User: What surface does this 69-residue minibinder cover on the laminin G-like domain of human cadherin EGF LAG seven-pass G-type receptor 3?

Target: PHHFRGNGTLSWNFGSDMAVSVPWYLGLAFRTRATQGVLMQVQAGPHSTLLCQLDRGLLSVTVTRGSGRASHLLLDQVTVSDGRWHDLRLELQEEPGGRRGHHVLMVSLDFSLFQDTMAVGSELQGLKVKQLHVGGLPPGSAEEAPQGLVGCIQGVWLGSTPSGSPALLPPSHRVNAEPGC

Starting binder: MKFSKKERKRLNKSFAEAALIALTNDPGKFVLFSRDLFEALGMDIFDVIDEALKDYPPEDAEAVKKLFQ

The two are predicted to dock like this:
């Protein structure tokens, strides 16, 4: 686990070896009392992002696609800024009963006790995953950067299989993120 | 917090899947998270295991319980 003080970031840079697949899985566990803060951001292709953050103590997930379209989900079933560990899992899936190539993102918290889905269109599959940021965004990544997390994160993973959390390679860059919690 | 039958079924399935993975992959993380969560919910972890793995071989439930002993 890593402890973040509001100005920290763990970052991974991927070569050509990582692409968004369907199905695709992302996850982490976090613990915080802050009502705002970045959990993670995935950058894929030149213009697509997935951002998980806290907004007023609730989990917020935004997917911005290369077309400029954005999909937003606020998981309003539970306040997560309660100082306890929460386990977040995201799954990119084919839309059930929908047109081929149309996808949904399923957002699950705490052994799927709380979950919701949002449509994310057809543009994501196959995009090169460029970067992953955890706990905060690097300086200059957005004109008005979201607040960095004050709290702890552990168990970060992403991949195409649900069966395990393959260890990510060590992060390429660590800023103001201390081992332990 | 109270859970509907649908929510309980989702919890049981998700917990069972995670528990079986944890037997061979980072059991410490699973144990730490599970204890923290179910303590907050007022649920006994051994009852959670029994309910979630009731349709699995009994040896799976026993193995998962050992993680918490």
């Amino acid at each position: 686990p890593h402890h973040f003080r509001g100005n920290g970031t763990l970052s991974w840079n991927f070569g050509s070896d990582m692409a968004v697949s369907v199905p695709w899985y992302l996850g982490l566990a976090f613990r915080t009392r802050a009502t705002q803060g970045v959990l993670m951001q995935v950058q894929a292709g030149p213009h697509s992002t997935l951002l998980c953050q806290l907004d007023r103590g609730l989990l917020s997930v935004t997917v911005t696609r290369g077309s400029g379209r954005a999909s937003h989900l606020l998981l309003d079933q539970v306040t997560v800024s309660d100082g306890r560990w929460h386990d977040l899992r995201l799954e990119l899936q084919e839309e059930p009963g929908g047109r081929r190539g149309h996808h949904v993102l399923m957002v699950s918290l705490d052994f799927s006790l709380f979950q919701d889905t949002m449509a994310v269109g057809s543009e994501l599959q196959g995009l090169k995953v460029k970067q992953l940021h955890v706990g905060g965004l690097p300086p200059g990544s957005a004109e008005e950067a979201p607040q960095g997390l004050v709290g702890c994160i552990q168990g970060v993973w992403l991949g195409s299989t649900p069966s395990g959390s393959p260890a990510l390679l060590p992060p390429s860059h660590r800023v103001n993120a201390e081992p332990g919690c | 917090m109270k859970f509907s039958k649908k929510e309980r079924k989702r919890l049981n399935k998700s917990f069972a899947e995670a528990a079986l993975i944890a037997l061979t992959n980072d059991p410490g993380k699973f144990v730490l998270f599970s204890r923290d969560l179910f303590e907050a919910l007022g649920m006994d972890i051994f009852d959670v295991i029994d309910e979630a793995l009731k349709d699995y071989p009994p040896e799976d439930a026993e193995a998962v319980k050992k993680l918490f002993q």

Advisor: Its first two helices surround the target's loop residue F111. Helix 1 extends toward the target's S112, L113 and Q115, while helix 2 covers the stretch from R84 to D87. All structures here are computer models, and the effects on binding are predicted from them, not measured.

User: What does A18Q do to the starting binder?

Advisor: It ranks better and becomes the template, the best design so far, on which further substitutions are made. Both residues touch target F111 from helix 1. The longer glutamine may fill the space more fully, though no new contact accounts for the gain.

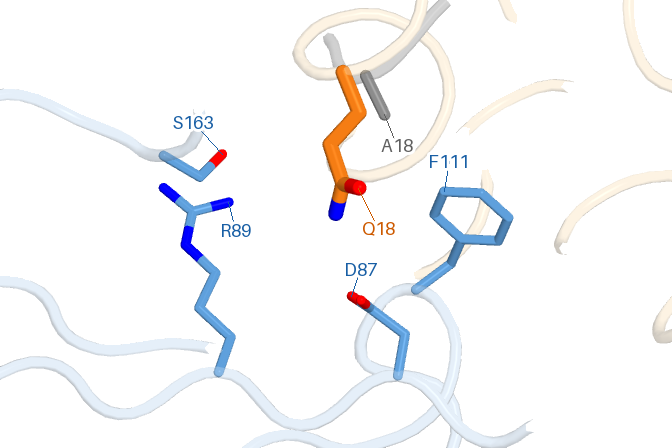
A18Q is shown near target D87, R89, F111 and S163, with the old side chain gray, the new one orange and target residues blue. These views use one predicted model apiece and draw its polar contacts as dashes; the description keeps to bonds found in a majority of the models.

User: And F3I/S14N?

Advisor: Predicted affinity is lower. The binder's loop position 3 still meets target L113, while N14 in helix 1 stays against target F111 and adds a hydrogen bond to S112. These contacts don't explain the drop, and neither substitution can be singled out.

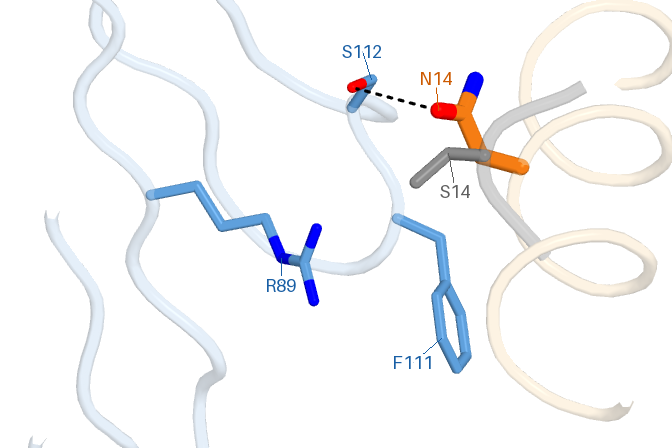
S14N is shown with target R89, F111 and S112.

User: How does I21N/F33Y fare?

Advisor: It ranks far worse, with no reliable placement on the target. In the template, I21 in helix 1 touches target S163, and F33 in helix 2 lies against target W85, H86, D87, D110 and F111. Both substitutions add polarity at the interface, and either could be responsible.

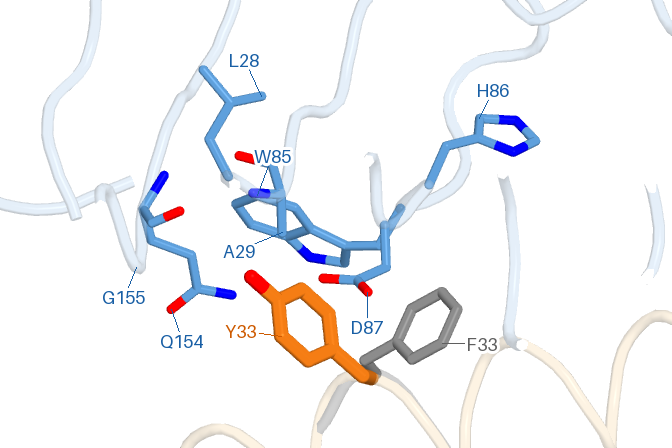
F33Y is laid onto the earlier design's pose, near target W85, H86 and D87.

User: What about F38R?

Advisor: Predicted binding is greatly reduced, and the binder's position becomes uncertain. F38 in helix 2 rests against target F111, so a charged arginine probably disturbs the hydrophobic cluster around that ring.

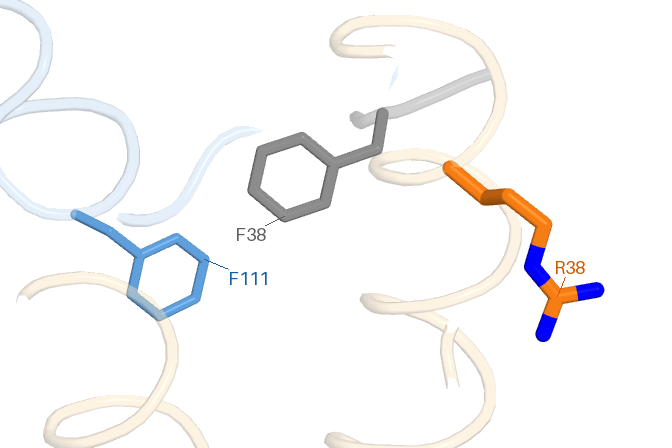
F38R is shown beside target F111.

User: What happens with Q18E/D47A?

Advisor: Predicted binding is essentially unchanged, so the template stays. Glutamate touches target F111 as glutamine does, and position 47 in helix 3 has no lasting target contact either way. Binder D36 stops resting on target W85, at no evident cost.

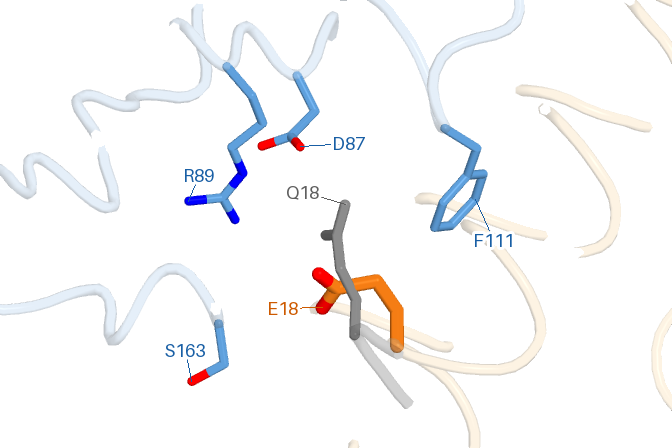
Q18E is shown among target D87, R89, F111 and S163.

User: And R10N?

Advisor: This design ranks worse. From helix 1, R10 hydrogen-bonds to the backbone of target S112 and L113 and lies along Q115. Asparagine only touches S112, apparently too short to do the same work. Binder K29 also loses a salt bridge to target D87, and binder D36 its packing against target W85.

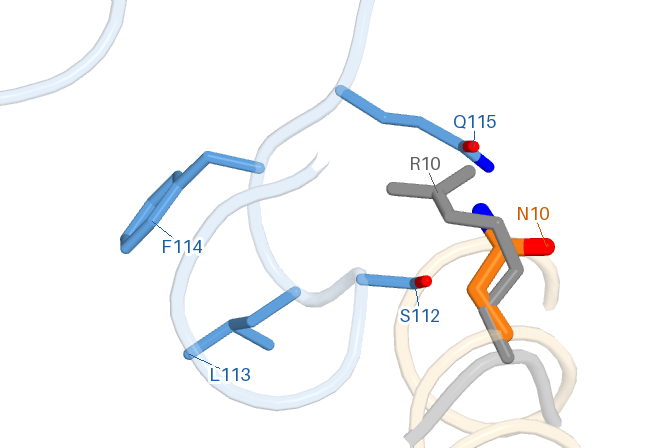
R10N is shown with target S112, L113, F114 and Q115.

User: How does F15V compare?

Advisor: Predicted affinity is far lower, and no dependable bound arrangement emerges. F15 in helix 1 presses against target F111. Valine is also hydrophobic, but it is smaller and less favorable in a helix, so it probably cannot stand in for the ring.

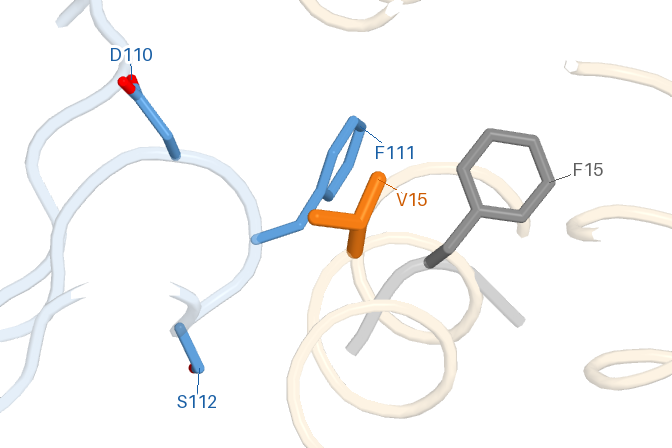
F15V is laid onto the earlier design's pose, beside target D110, F111 and S112.

User: What does R10S/N25S do?

Advisor: It ranks far worse, leaving the binding geometry unresolved. Serine likely cannot span the distance from binder position 10 to the target backbone. The binder's loop residue N25 only grazes target G164 and S165 in the template, but its share of the loss is unknown.

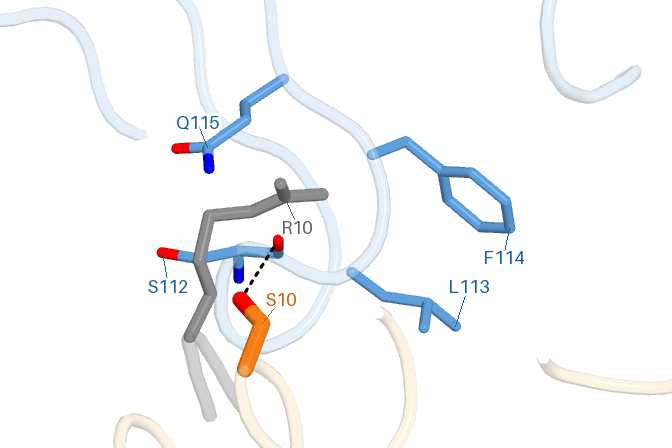
R10S is shown near target S112, L113, F114 and Q115.

User: And F33Y alone?

Advisor: Predicted binding is sharply reduced, again without a trustworthy pose. Tyrosine is therefore damaging even without I21N. It adds only a hydroxyl, which suggests that the site by target W85, H86 and D87 lacks either room or a partner for that group.

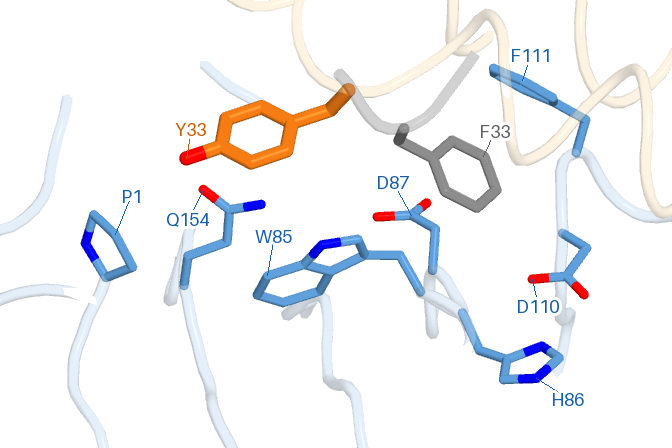
F33Y is overlaid on the earlier design's pose, with target W85, H86, D87, D110 and F111.

User: What about Q18E alone?

Advisor: It ranks about the same, and Q18 stays. Glutamate keeps the contact with target F111 and forms a salt bridge to R89, while binder D36 loses its packing on target W85. The charge pair may only repay the cost of shedding water.

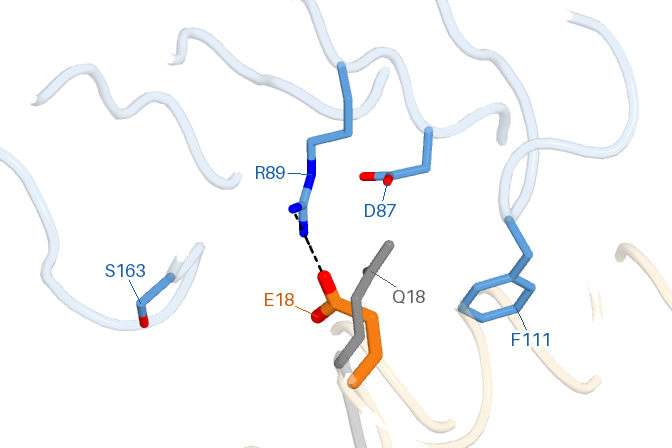
Q18E is shown beside target D87, R89 and F111.

User: How does F33V do?

Advisor: Predicted affinity is much higher, and V33 joins Q18 in the template. Valine keeps contact with target W85, H86, D87 and F111, giving up D110. Binder S14 gains a hydrogen bond to the target F111 backbone and binder L32 meets target W85, although binder F38 leaves F111. Taken with tyrosine's result, this suggests a tight site where a smaller hydrophobic residue lets the helices seat better.

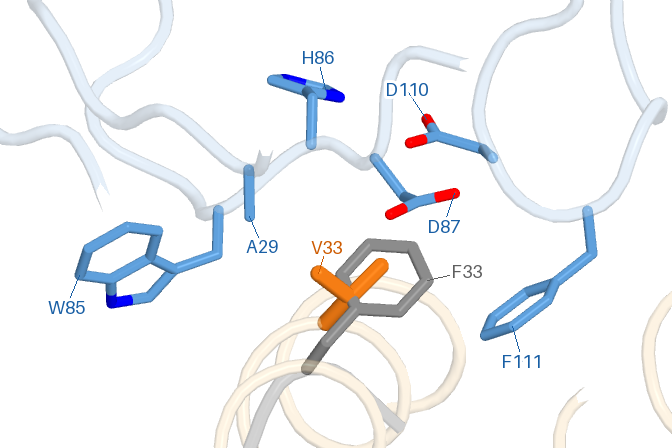
F33V is shown with target W85, H86, D87, D110 and F111.

User: And E7Q/G28E?

Advisor: Predicted binding is improved, and both substitutions enter the template. In helix 1, E7 has no stable target contact, whereas Q7 hydrogen-bonds to the backbone of target L113. Position 28 in helix 2 only brushes target Q154 before and after. Binder S14 loses its bond to target F111, and binder V33 its contact with target W85. The new hydrogen bond could help, as could replacing a flexible glycine in a helix, but their effects aren't separated.

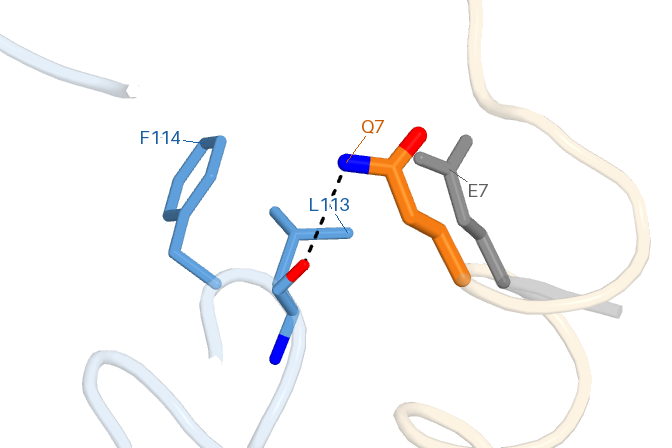
E7Q is shown beside target L113 and F114.

User: What happens with Q18W?

Advisor: The design ranks worse. In this template, Q18 lies against target R89 and F111, and tryptophan keeps F111 but trades R89 for D87. Since glutamine beats alanine and ties with glutamate, a medium-length polar side chain seems to suit this charged rim.

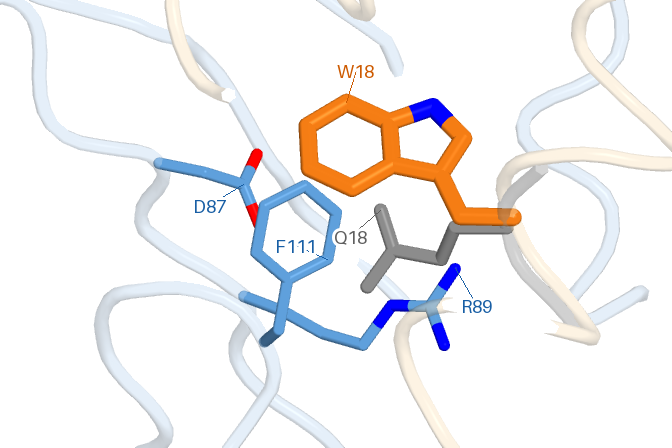
Q18W is shown with target D87, R89 and F111.

User: What about F15M?

Advisor: Predicted affinity is much lower. Methionine still reaches target F111, but binder L11 loses that contact, and binder R10 loses its packing on target S112 and its bond to L113. Binder V33 regains target W85. With valine also faring badly, the ring at position 15 appears to help hold helix 1 in place.

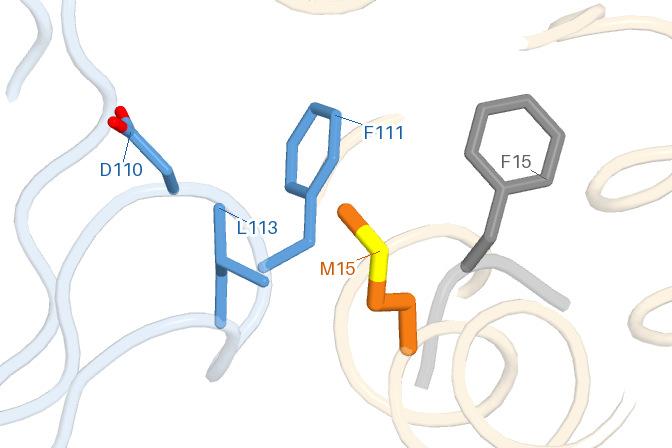
F15M is shown near target D110, F111 and L113, with the old binder laid onto the new pose.

User: How does S34K compare?

Advisor: It ranks far worse. S34 in helix 2 just skims target F111, while lysine lies against it and forms a salt bridge to D87. Binder F38 regains F111, but binder V33 leaves target H86 and D87 for target A29, which binder K29 releases. The long side chain may make its contacts at the expense of V33's fit.

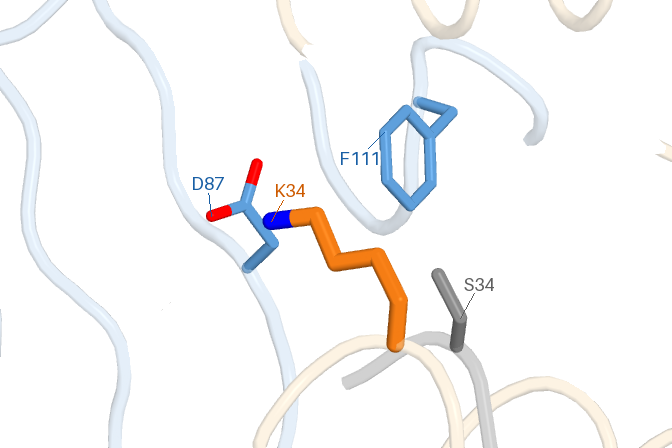
S34K is shown beside target D87 and F111.

User: And D36Q?

Advisor: Predicted binding is reduced. D36 in helix 2 touches target R84 and W85 and hydrogen-bonds to the W85 backbone, whereas glutamine keeps only the W85 packing. Nearby contacts also rearrange, with binder K29 losing a bond to the backbone of target G155. A short, negative side chain probably fits better beside the positive R84.

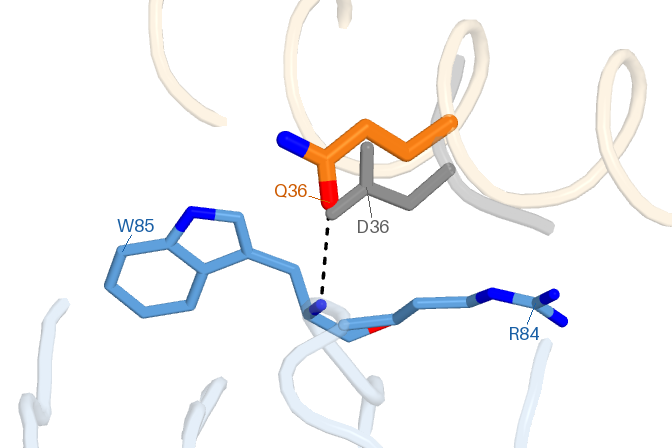
D36Q is shown with target R84 and W85.

User: What does L11P/L41F do?

Advisor: It ranks far worse, and the binder shifts. L11 in helix 1 touches target F111 and L113, but proline holds neither. Position 41 in helix 2 goes from glancing off target L113 to resting on F114. Other contacts form, yet binder F3 and Q7 let go of target L113, and binder R10 loses its bond to target S112. Proline plausibly distorts the helix, though L41F may contribute.

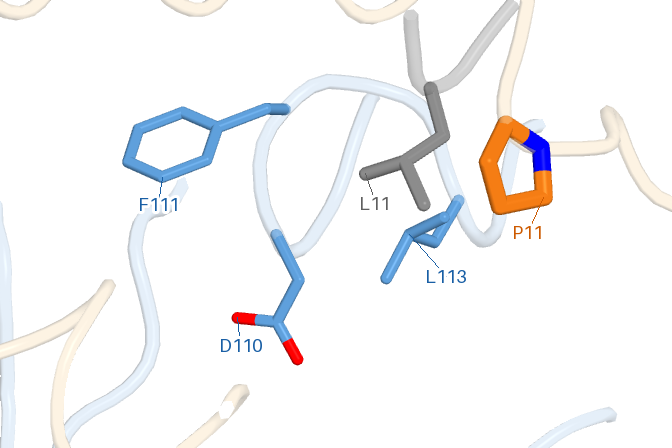
L11P is shown near target D110, F111 and L113.

User: Which design ranks best overall?

Advisor: The one carrying E7Q/A18Q/G28E/F33V, which ranks far better than the start and has a confidently predicted interface.

Its sequence: MKFSKKQRKRLNKSFAEQALIALTNDPEKFVLVSRDLFEALGMDIFDVIDEALKDYPPEDAEAVKKLFQ

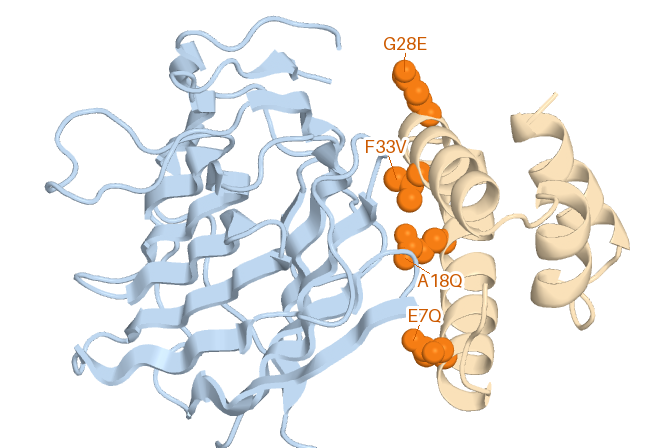
The whole final complex is shown with the target pale blue, the binder pale orange and side chains that differ from the start as orange spheres.

User: What does this target want from a binder?

Advisor: The predictions favor a hydrophobic cradle for target F111, built from binder L11, F15, F30, V33 and L37. Within it, they prefer phenylalanine at 15 and compact valine at 33.

Polar contacts flank that core. The binder's long R10 and the amide of Q7 bond to the target backbone around S112 and L113, although Q7's predicted benefit is seen only together with E28. On the other side, the binder's short, acidic D36 meets target R84 and W85. Glutamine or glutamate suits binder position 18, beside target R89.

In the binder, the predictions argue against aromatic rings at 33, tryptophan at 18, lysine at 34, arginine at 38, shorter residues at 10 and probably proline at 11. An added salt bridge or hydrogen bond does not by itself improve predicted binding, so weigh each against the contacts it displaces.